# Designing an antibody Fv against an *Endozoicomonas* oxidative damage protection protein

Target, the oxidative damage protection protein (possibly one domain of it): MTRMVHCVRLKKEAEGLMVPPLPGPKGQWVFENVSQEAWTEWQIHQTRLINEKHLNLMQPEARQYLTEQMDKYFKGEAVDAADGYVPETK

Starting Fv, numbered sequentially along each chain: VH: QVQLTESGPGLVAPSQSLSITCTVSGFSSPADPDHWVRQPPGKGLEWLVVIEYDGDASYNSALKSRLSISKDNSKSQVFLKMNSLQTDDTAMYYCARLSALQYWGQGTTLTVSS VL: DIELTQSPATLSVTPGDSVSLSCRASQSVRFFLHWYQQKSHESPRLLIKYADTLESGIPSRFSGSGSGTDFTLSINSVETEDFGMYFCQQSYDDVSTFGGGTKLEIK

Predicted starting complex, target first:
């Protein structure tokens, strides 16, 4: 059967990740508290933030910014928009 | 329901080594981390170590040179070893599971005395 | 290592009182802060995880708040079964730590 977690972002039981996606306590927290759906949405948004804001991940300020945005995302708070993103419509 | 059960020697002489085992039963992800925590009589909680599903471990900084942790996933067992025991290592030793320690064993008492 | 300082060391209250327990971290732990209750001769019990999330099965009179370095456990209308020790723990760093504890006792 599929591994289920209570997803802090979705506020419901949802399919979880199979293994921690990052090393250490941060990855373990995601594994225990974040669904695969919510993690995928964050990964997409993080990539857009990096690209649209031209973040240099060698700089600690950029890493701190992404950490703050991740915390907002999973606590259900508003996150910064990525410039130029237009949701695909069908 | 997840259950944790510690087993250990109870009484050990100074300078010897401690080996204690935590047996995990019930529904739990094999990827959940396991911790050891101790509590000297009448004192607070002291975190000792975590082992992750892949065998990666992080140790209490003051005790790192004397601690090692390992696991046998096929037997659902986690092992703590502590070398060079002293009388101030006398404590209740708990295993616990998850990052926020949701599951605790009943503990096993270690007395270090000659 | 990240030091957690709990205050007060002892808190004497009458059942029905509402109380707040403090945990202060020596550096930011973001929201990776957890609260435990321990009664005499028992294993610790998780109350609040990740600063503000009530663990399943814990009475709603318990709540947590705070982020970064300053955290509070609140008990609304203390009941007789609530007396005992309370510990905070950070899991932000690879090396986790506990606070020294607060004893909640009957006045």
């Amino acid at each position: 059967m599929t591994r289920m977690v209570h997803c802090v972002r979705l506020k419901k039981e949802a399919e979880g990740l199979m293994v921690p996606p990052l090393p250490g306590p941060k990855g373990q927290w995601v594994f225990e508290n974040v669904s695969q759906e919510a993690w995928t949405e964050w990964q997409i948004h993080q990539t857009r933030l990096i690209n649209e804001k031209h973040l240099n991940l060698m700089q600690p300020e950029a890493r701190q910014y992404l950490t703050e945005q991740m915390d907002k995302y999973f606590k259900g708070e508003a996150v910064d928009a990525a410039d130029g993103y237009v949701p695909e419509t069908k | 329901q997840v259950q944790l059960t510690e087993s250990g020697p109870g009484l050990v002489a100074p300078s010897q080594s401690l080996s204690i085992t935590c047996t995990v039963s019930g529904f739990s992800s094999p990827a959940d981390p396991d911790h050891w925590v101790r509590q000297p009589p009448g004192k607070g909680l002291e975190w000792l170590v975590v082992i992750e599903y892949d065998g990666d471990a992080s140790y209490n900084s003051a005790l790192k040179s004397r601690l090692s942790i390992s696991k046998d996933n096929s037997k659902s067992q986690v092992f703590l070893k502590m070398n060079s025991l002293q009388t101030d290592d006398t404590a209740m030793y708990y295993c616990a599971r998850l990052s926020a320690l949701q599951y605790w064993g009943q503990g096993t008492t270690l007395t270090v005395s000659s | 290592d990240i030091e957690l300082t709990q205050s007060p060391a002892t808190l004497s209250v009458t059942p029905g009182d509402s109380v707040s327990l403090s945990c202060r971290a020596s550096q930011s732990v973001r929201f990776f802060l957890h609260w435990y209750q321990q009664k005499s001769h028992e294993s610790p019990r998780l109350l609040i995880k990740y600063a503000d999330t009530l663990e399943s099965g814990i009475p709603s009179r318990f709540s947590g708040s705070g982020s970064g370095t300053d955290f509070t456990l609140s008990i609304n209308s203390v009941e007789t079964e609530d007396f005992g020790m309370y510990f905070c723990q950070q899991s932000y760093d690879d090396v986790s730590t506990f606070g020294g504890g607060t004893k909640l006792e009957i006045k």

All structures and changes in binding described here are predictions, not measurements.

## Candidate 1

Light-chain F31R decreases predicted affinity. The original CDR-L1 phenylalanine rests against target W29, D71 and K75, whereas the mutant cannot be placed reliably. Arginine might pair with D71, but the result suggests that this site prefers an aromatic face to a flexible positive charge.

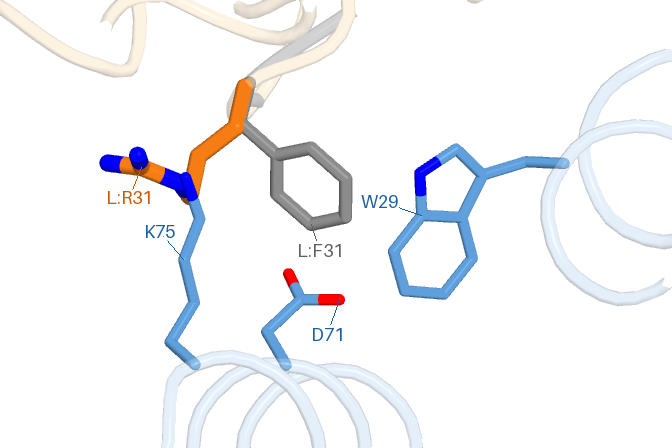
Light-chain F31R overlaid on the parent pose near target W29, D71 and K75, with the old side chain gray, the new one orange and target residues blue. These views use one predicted model apiece and draw its polar contacts as dashes; the discussion ignores those that don't recur across predictions.

## Candidate 2

With light-chain Y50F in CDR-L2, predicted affinity is essentially unchanged. The ring still lies against target W29, but removing the hydroxyl eliminates a hydrogen bond to target E32. That bond apparently contributes little. The parent sequence, the best design so far, is retained.

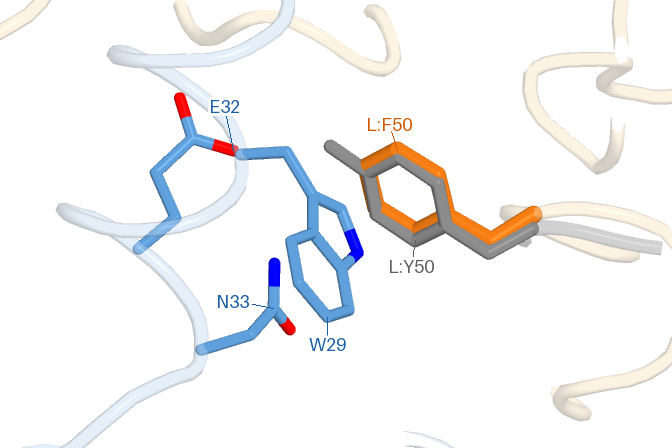
Light-chain Y50F with target W29, E32 and N33.

## Candidate 3

Heavy-chain D32Y and P33A together increase predicted affinity greatly, and this candidate becomes the parent sequence. In CDR-H1, the aspartate only grazes target R3, Q28 and F31. Tyrosine hydrogen-bonds to R3 and packs against the target's F31 and E32.

Alanine preserves the proline's contact with target Q28 and adds a backbone hydrogen bond to it, plausibly because alanine has the amide hydrogen that proline lacks. Heavy-chain A31 also gains a backbone bond to Q28, and heavy-chain E52 bonds to the backbone of target G24. The two mutations' contributions cannot be separated.

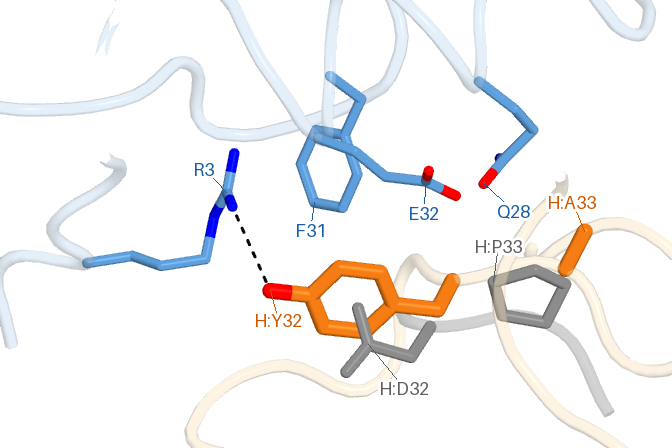
Heavy-chain D32Y and P33A with target R3, Q28, F31 and E32.

## Candidate 4

Light-chain F32L leaves predicted affinity about the same. Leucine in this CDR-L1 position scarcely reaches target W29, against which phenylalanine packs. Meanwhile, light-chain Y50 gains hydrogen bonds to target E32 and N33, perhaps compensating. The parent sequence keeps phenylalanine.

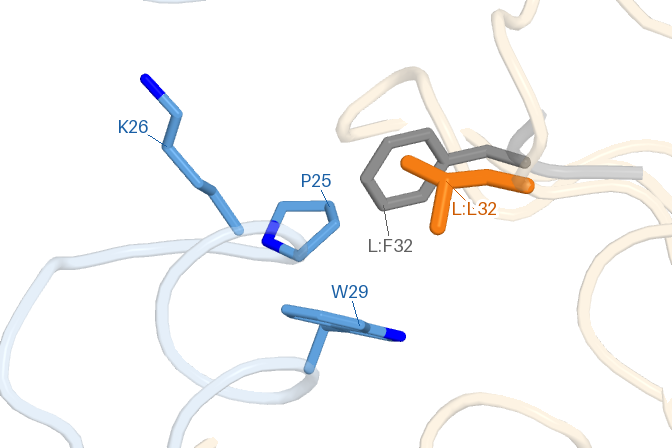
Light-chain F32L with target P25, K26 and W29.

## Candidate 5

The modelled interface deteriorates sharply with heavy-chain S99K and light-chain F31H. In the parent sequence, the CDR-H3 serine holds target E32 through backbone and side-chain hydrogen bonds, while the phenylalanine covers target W29, D71 and K75. The mutant has no dependable pose. Lysine may be too long despite its complementary charge, or histidine too polar.

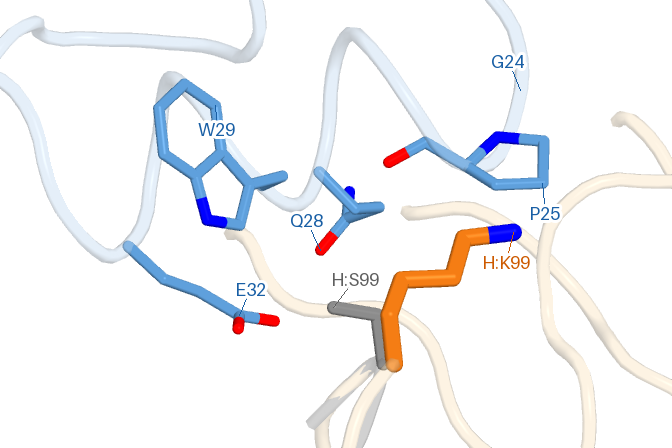
Heavy-chain S99K overlaid on the parent pose near target Q28, W29 and E32.

## Candidate 6

Combining heavy-chain Y32F with light-chain F32I decreases predicted affinity. The heavy-chain ring still meets target F31 and E32 but, without its hydroxyl, loses the hydrogen bond to target R3. The light-chain isoleucine loses steady contact with target W29. Leucine was tolerated there, which points tentatively to the hydroxyl, although isoleucine's different branching could also matter.

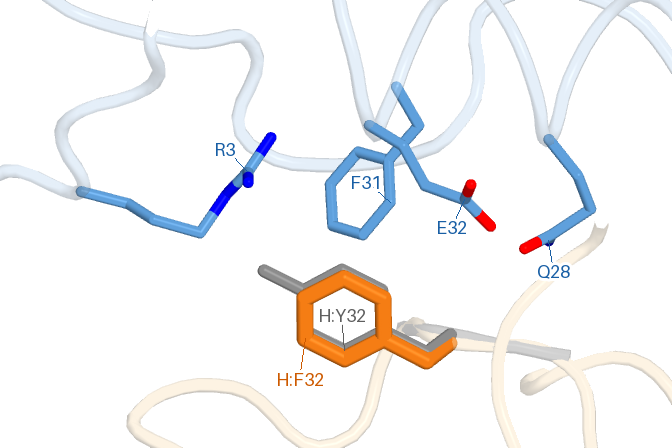
Heavy-chain Y32F with target R3, Q28, F31 and E32.

## Candidate 7

Heavy-chain Y32R and light-chain D94Y produce a large decrease in predicted affinity. Arginine replaces the tyrosine's packing and hydrogen bond with a positive charge beside target R3, a likely source of repulsion. Heavy-chain A31 loses its bond to target Q28, and light-chain R30 approaches another positive residue, target K26. The new CDR-L3 tyrosine packs against target G24 and P25, which aspartate only brushes, but this does not rescue the pair.

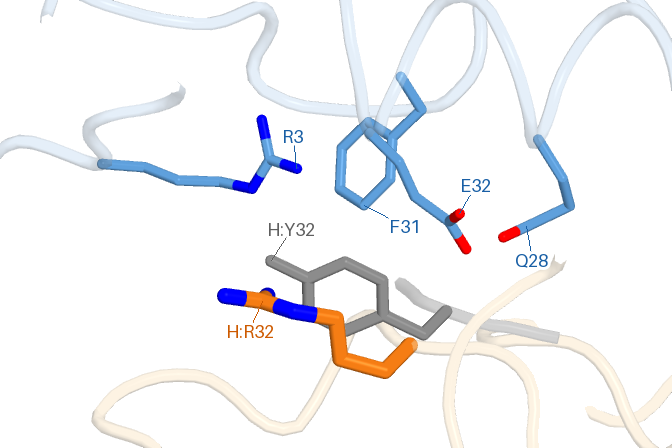
Heavy-chain Y32R with target R3, Q28, F31 and E32.

## Candidate 8

Predicted affinity decreases with heavy-chain A31T and L98R. Threonine preserves alanine's contacts with target Q28 and F31. The CDR-H3 arginine packs against target E32, as leucine does, and adds a salt bridge, but also sits close to target R3.

Light-chain R30 again nears target K26, while heavy-chain A33 and E52 lose their hydrogen bonds to target Q28 and G24, respectively. These costs may outweigh the salt bridge.

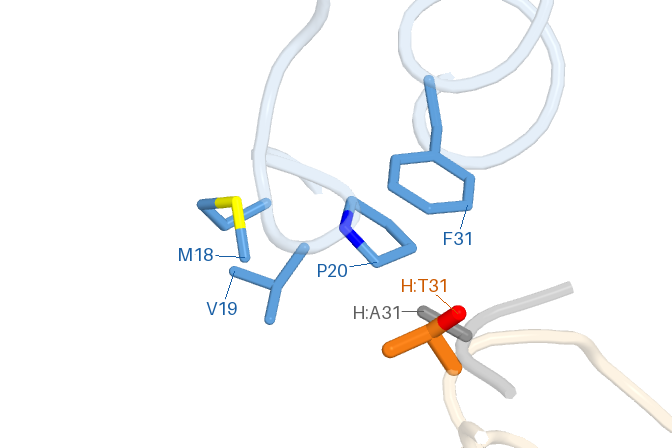
Heavy-chain A31T with target M18, V19, P20 and F31.

## Candidate 9

Light-chain Y50L increases predicted affinity and is carried forward. Tyrosine lies against target W29, whereas leucine packs against target N33 and makes a backbone hydrogen bond with target K75. The neighbouring framework residue, light-chain K49, gains a hydrogen bond to N33. Heavy-chain E52 now packs against target G24, although heavy-chain Y53 leaves target V19. The smaller side chain seems to let the surfaces settle together differently.

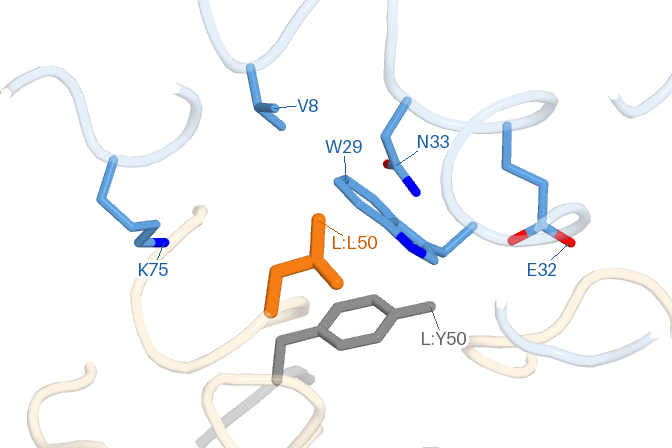
Light-chain Y50L with target V8, W29, E32, N33 and K75.

## Candidate 10

Heavy-chain L98I and S99G make the modelled interface deteriorate severely. Both original residues contact target E32, leucine by packing and serine by hydrogen bonding, and no reliable pose emerges without them. Glycine removes the hydroxyl and adds flexibility, while isoleucine branches closer to the backbone. Either change could unsettle CDR-H3.

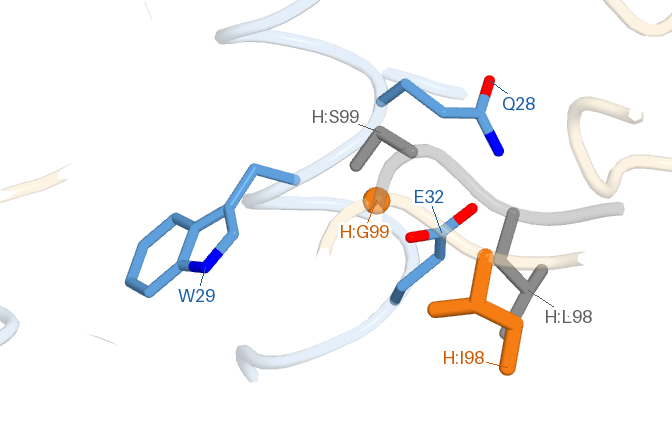
Heavy-chain L98I and S99G with target Q28, W29 and E32.

## Candidate 11

Light-chain L50F decreases predicted affinity. The ring returns to target W29, giving up leucine's contacts with target N33 and K75. The bond from light-chain K49 to N33 and the packing of heavy-chain E52 on target G24 disappear, while heavy-chain Y53 regains target V19. This reversal of Candidate 9 supports a preference for leucine over an aromatic ring.

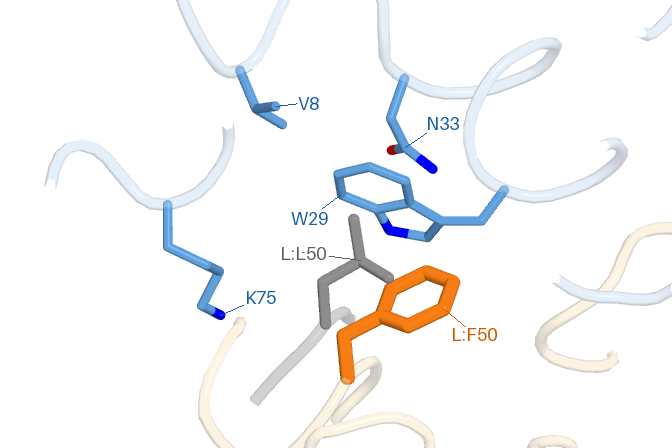
Light-chain L50F with target V8, W29, N33 and K75.

## Candidate 12

The modelled interface deteriorates when heavy-chain L98R accompanies light-chain K49N. Arginine keeps the packing against target E32 and hydrogen-bonds to its backbone, while asparagine preserves lysine's bond to target N33. Heavy-chain E52 loses its hydrogen bond to target G24, but the contacts otherwise offer little explanation. The parent sequence stands.

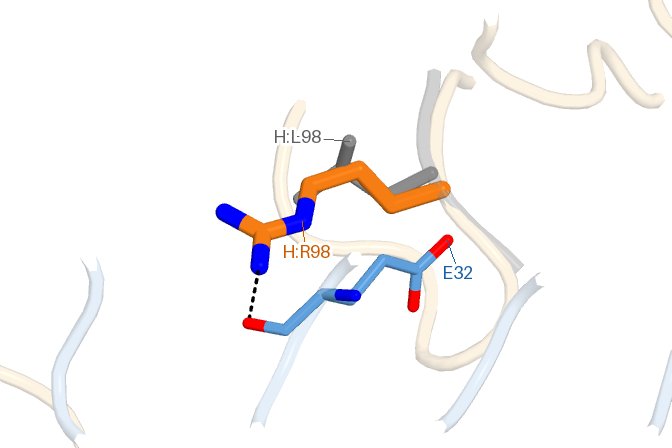
Heavy-chain L98R with target E32.

## Candidate 13

Heavy-chain Y53T paired with light-chain D93T decreases predicted affinity. The CDR-H2 tyrosine rests on target P20, whereas the shorter threonine makes no lasting contact. Light-chain position 93 only skims target P25 with either residue. Rings pack well against proline, so losing the tyrosine is the likelier cause.

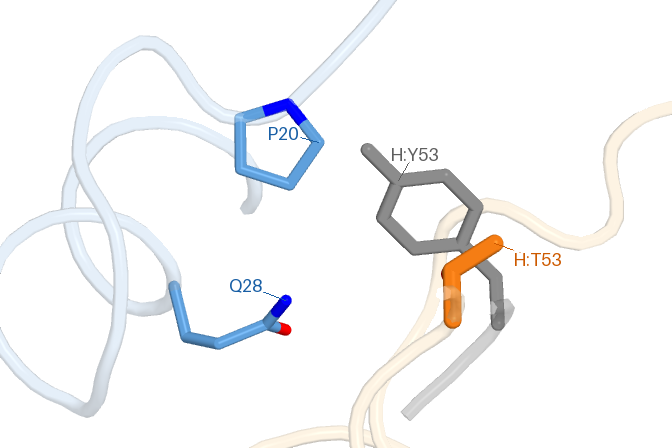
Heavy-chain Y53T with target P20 and Q28.

## Candidate 14

With light-chain L50N and S91L, predicted affinity decreases. Asparagine hydrogen-bonds to target W29 in place of leucine's contacts with target N33 and K75. Light-chain K49 loses its bond to N33, as does heavy-chain E52 to target G24. The new CDR-L3 leucine packs against target P25, which serine hardly reaches. The result is consistent with a nonpolar preference at position 50, though neither mutation is isolated.

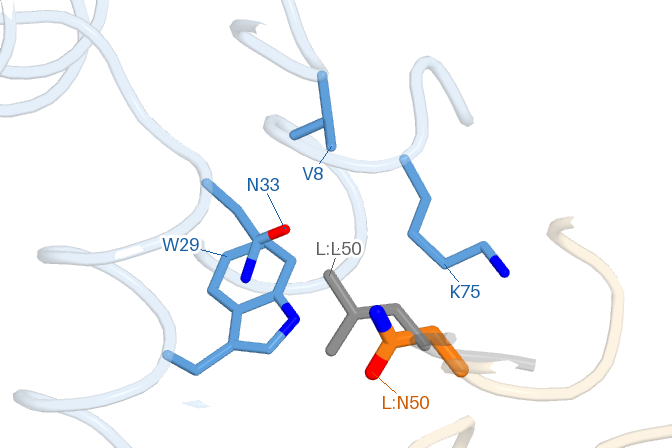
Light-chain L50N with target V8, W29, N33 and K75.

## Candidate 15

The modelled interface improves with heavy-chain L98F and light-chain Y92V, giving a new parent sequence. Phenylalanine packs against target E32 as leucine does, possibly offering a broader surface. The CDR-L3 tyrosine only grazes target P25, and valine has no steady contact, but nearby light-chain D94 now packs against P25.

Neither mutation can be credited alone. Heavy-chain E52 loses its hydrogen bond to target G24 here too, so that bond appears dispensable.

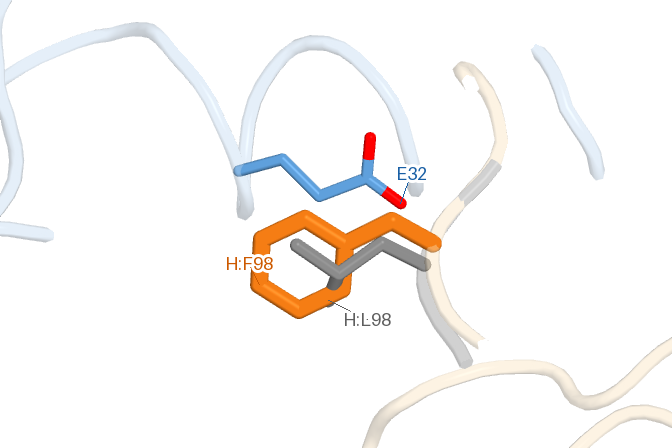
Heavy-chain L98F with target E32.

## Candidate 16

Predicted affinity decreases steeply with heavy-chain S28L and light-chain K49M. The original CDR-H1 serine makes only marginal contact with target R3, while the lysine hydrogen-bonds to target N33. Methionine lacks lysine's amino group, and leucine adds bulk near R3. Either might matter, but the mutant's pose is too uncertain to tell.

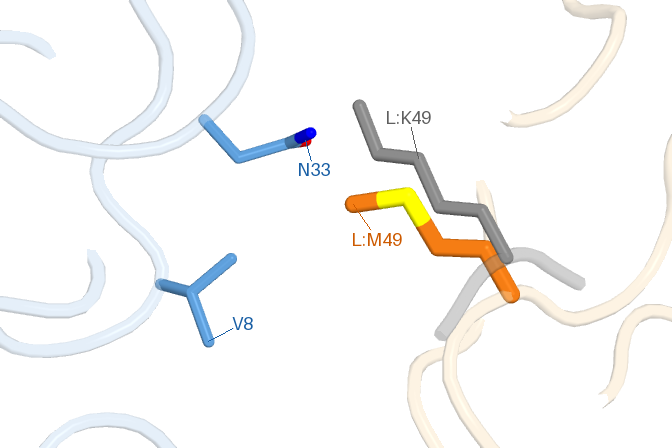
Light-chain K49M with target V8 and N33.

## Candidate 17

Heavy-chain E52S with light-chain L50F decreases predicted affinity. In CDR-H2, serine fails to maintain glutamate's packing against target G24. Phenylalanine this time keeps the contacts with target N33 and K75 and adds target W29. Since L50F is also unfavorable alone, the decrease cannot be assigned to serine, and retaining those contacts does not ensure a good fit.

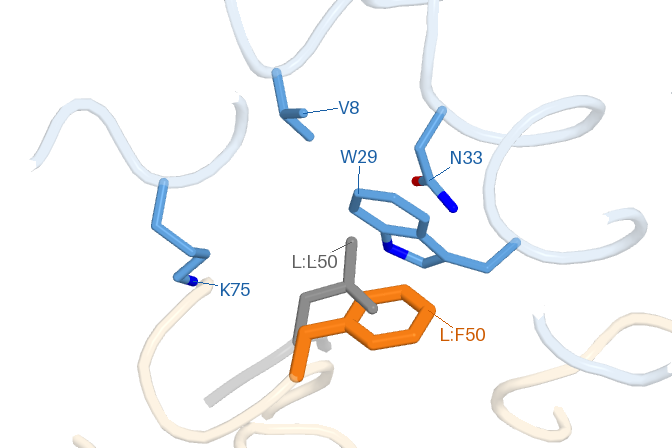
Light-chain L50F with target V8, W29, N33 and K75.

## The resulting design

Candidate 15 is the best overall, with a confidently modelled interface and far higher predicted affinity than the starting Fv. It carries heavy-chain D32Y, P33A and L98F, and light-chain Y50L and Y92V.

Final sequence: VH: QVQLTESGPGLVAPSQSLSITCTVSGFSSPAYADHWVRQPPGKGLEWLVVIEYDGDASYNSALKSRLSISKDNSKSQVFLKMNSLQTDDTAMYYCARFSALQYWGQGTTLTVSS VL: DIELTQSPATLSVTPGDSVSLSCRASQSVRFFLHWYQQKSHESPRLLIKLADTLESGIPSRFSGSGSGTDFTLSINSVETEDFGMYFCQQSVDDVSTFGGGTKLEIK

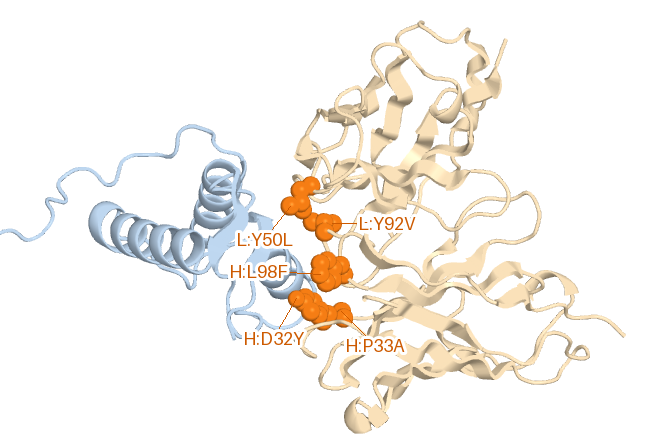
The final complex, with the target pale blue, the binder pale orange and side chains that differ from the start shown as orange spheres.

## What the target wants from a binder

On the heavy chain, the predictions favor tyrosine at 32, with its ring against target F31 and E32 and its hydroxyl reaching target R3. Alanines at 31 and 33 provide backbone hydrogen bonds to target Q28. Target E32 is best served by a hydrophobic residue at 98, phenylalanine in the best design, beside serine at 99. Glutamate at 52 and tyrosine at 53 are worth retaining near target G24 and P20, although the P20 contact passes to heavy-chain A31 in the final model.

On the light chain, the predictions favor phenylalanine at 31 against target W29, D71 and K75, and leucine at 50 against target N33, with K49 supplying a hydrogen bond. Position 32 tolerates phenylalanine or leucine. Light-chain R30 and D52 form salt bridges with target D71 and K75, respectively, though neither is tested by mutation.

The predictions argue against arginine at light-chain 31 and a ring at light-chain 50. Less directly, because the evidence comes from paired mutations, they discourage placing positive charge near target R3 or replacing heavy-chain S99. An added salt bridge or hydrogen bond is no guarantee of higher predicted affinity when the surrounding fit suffers.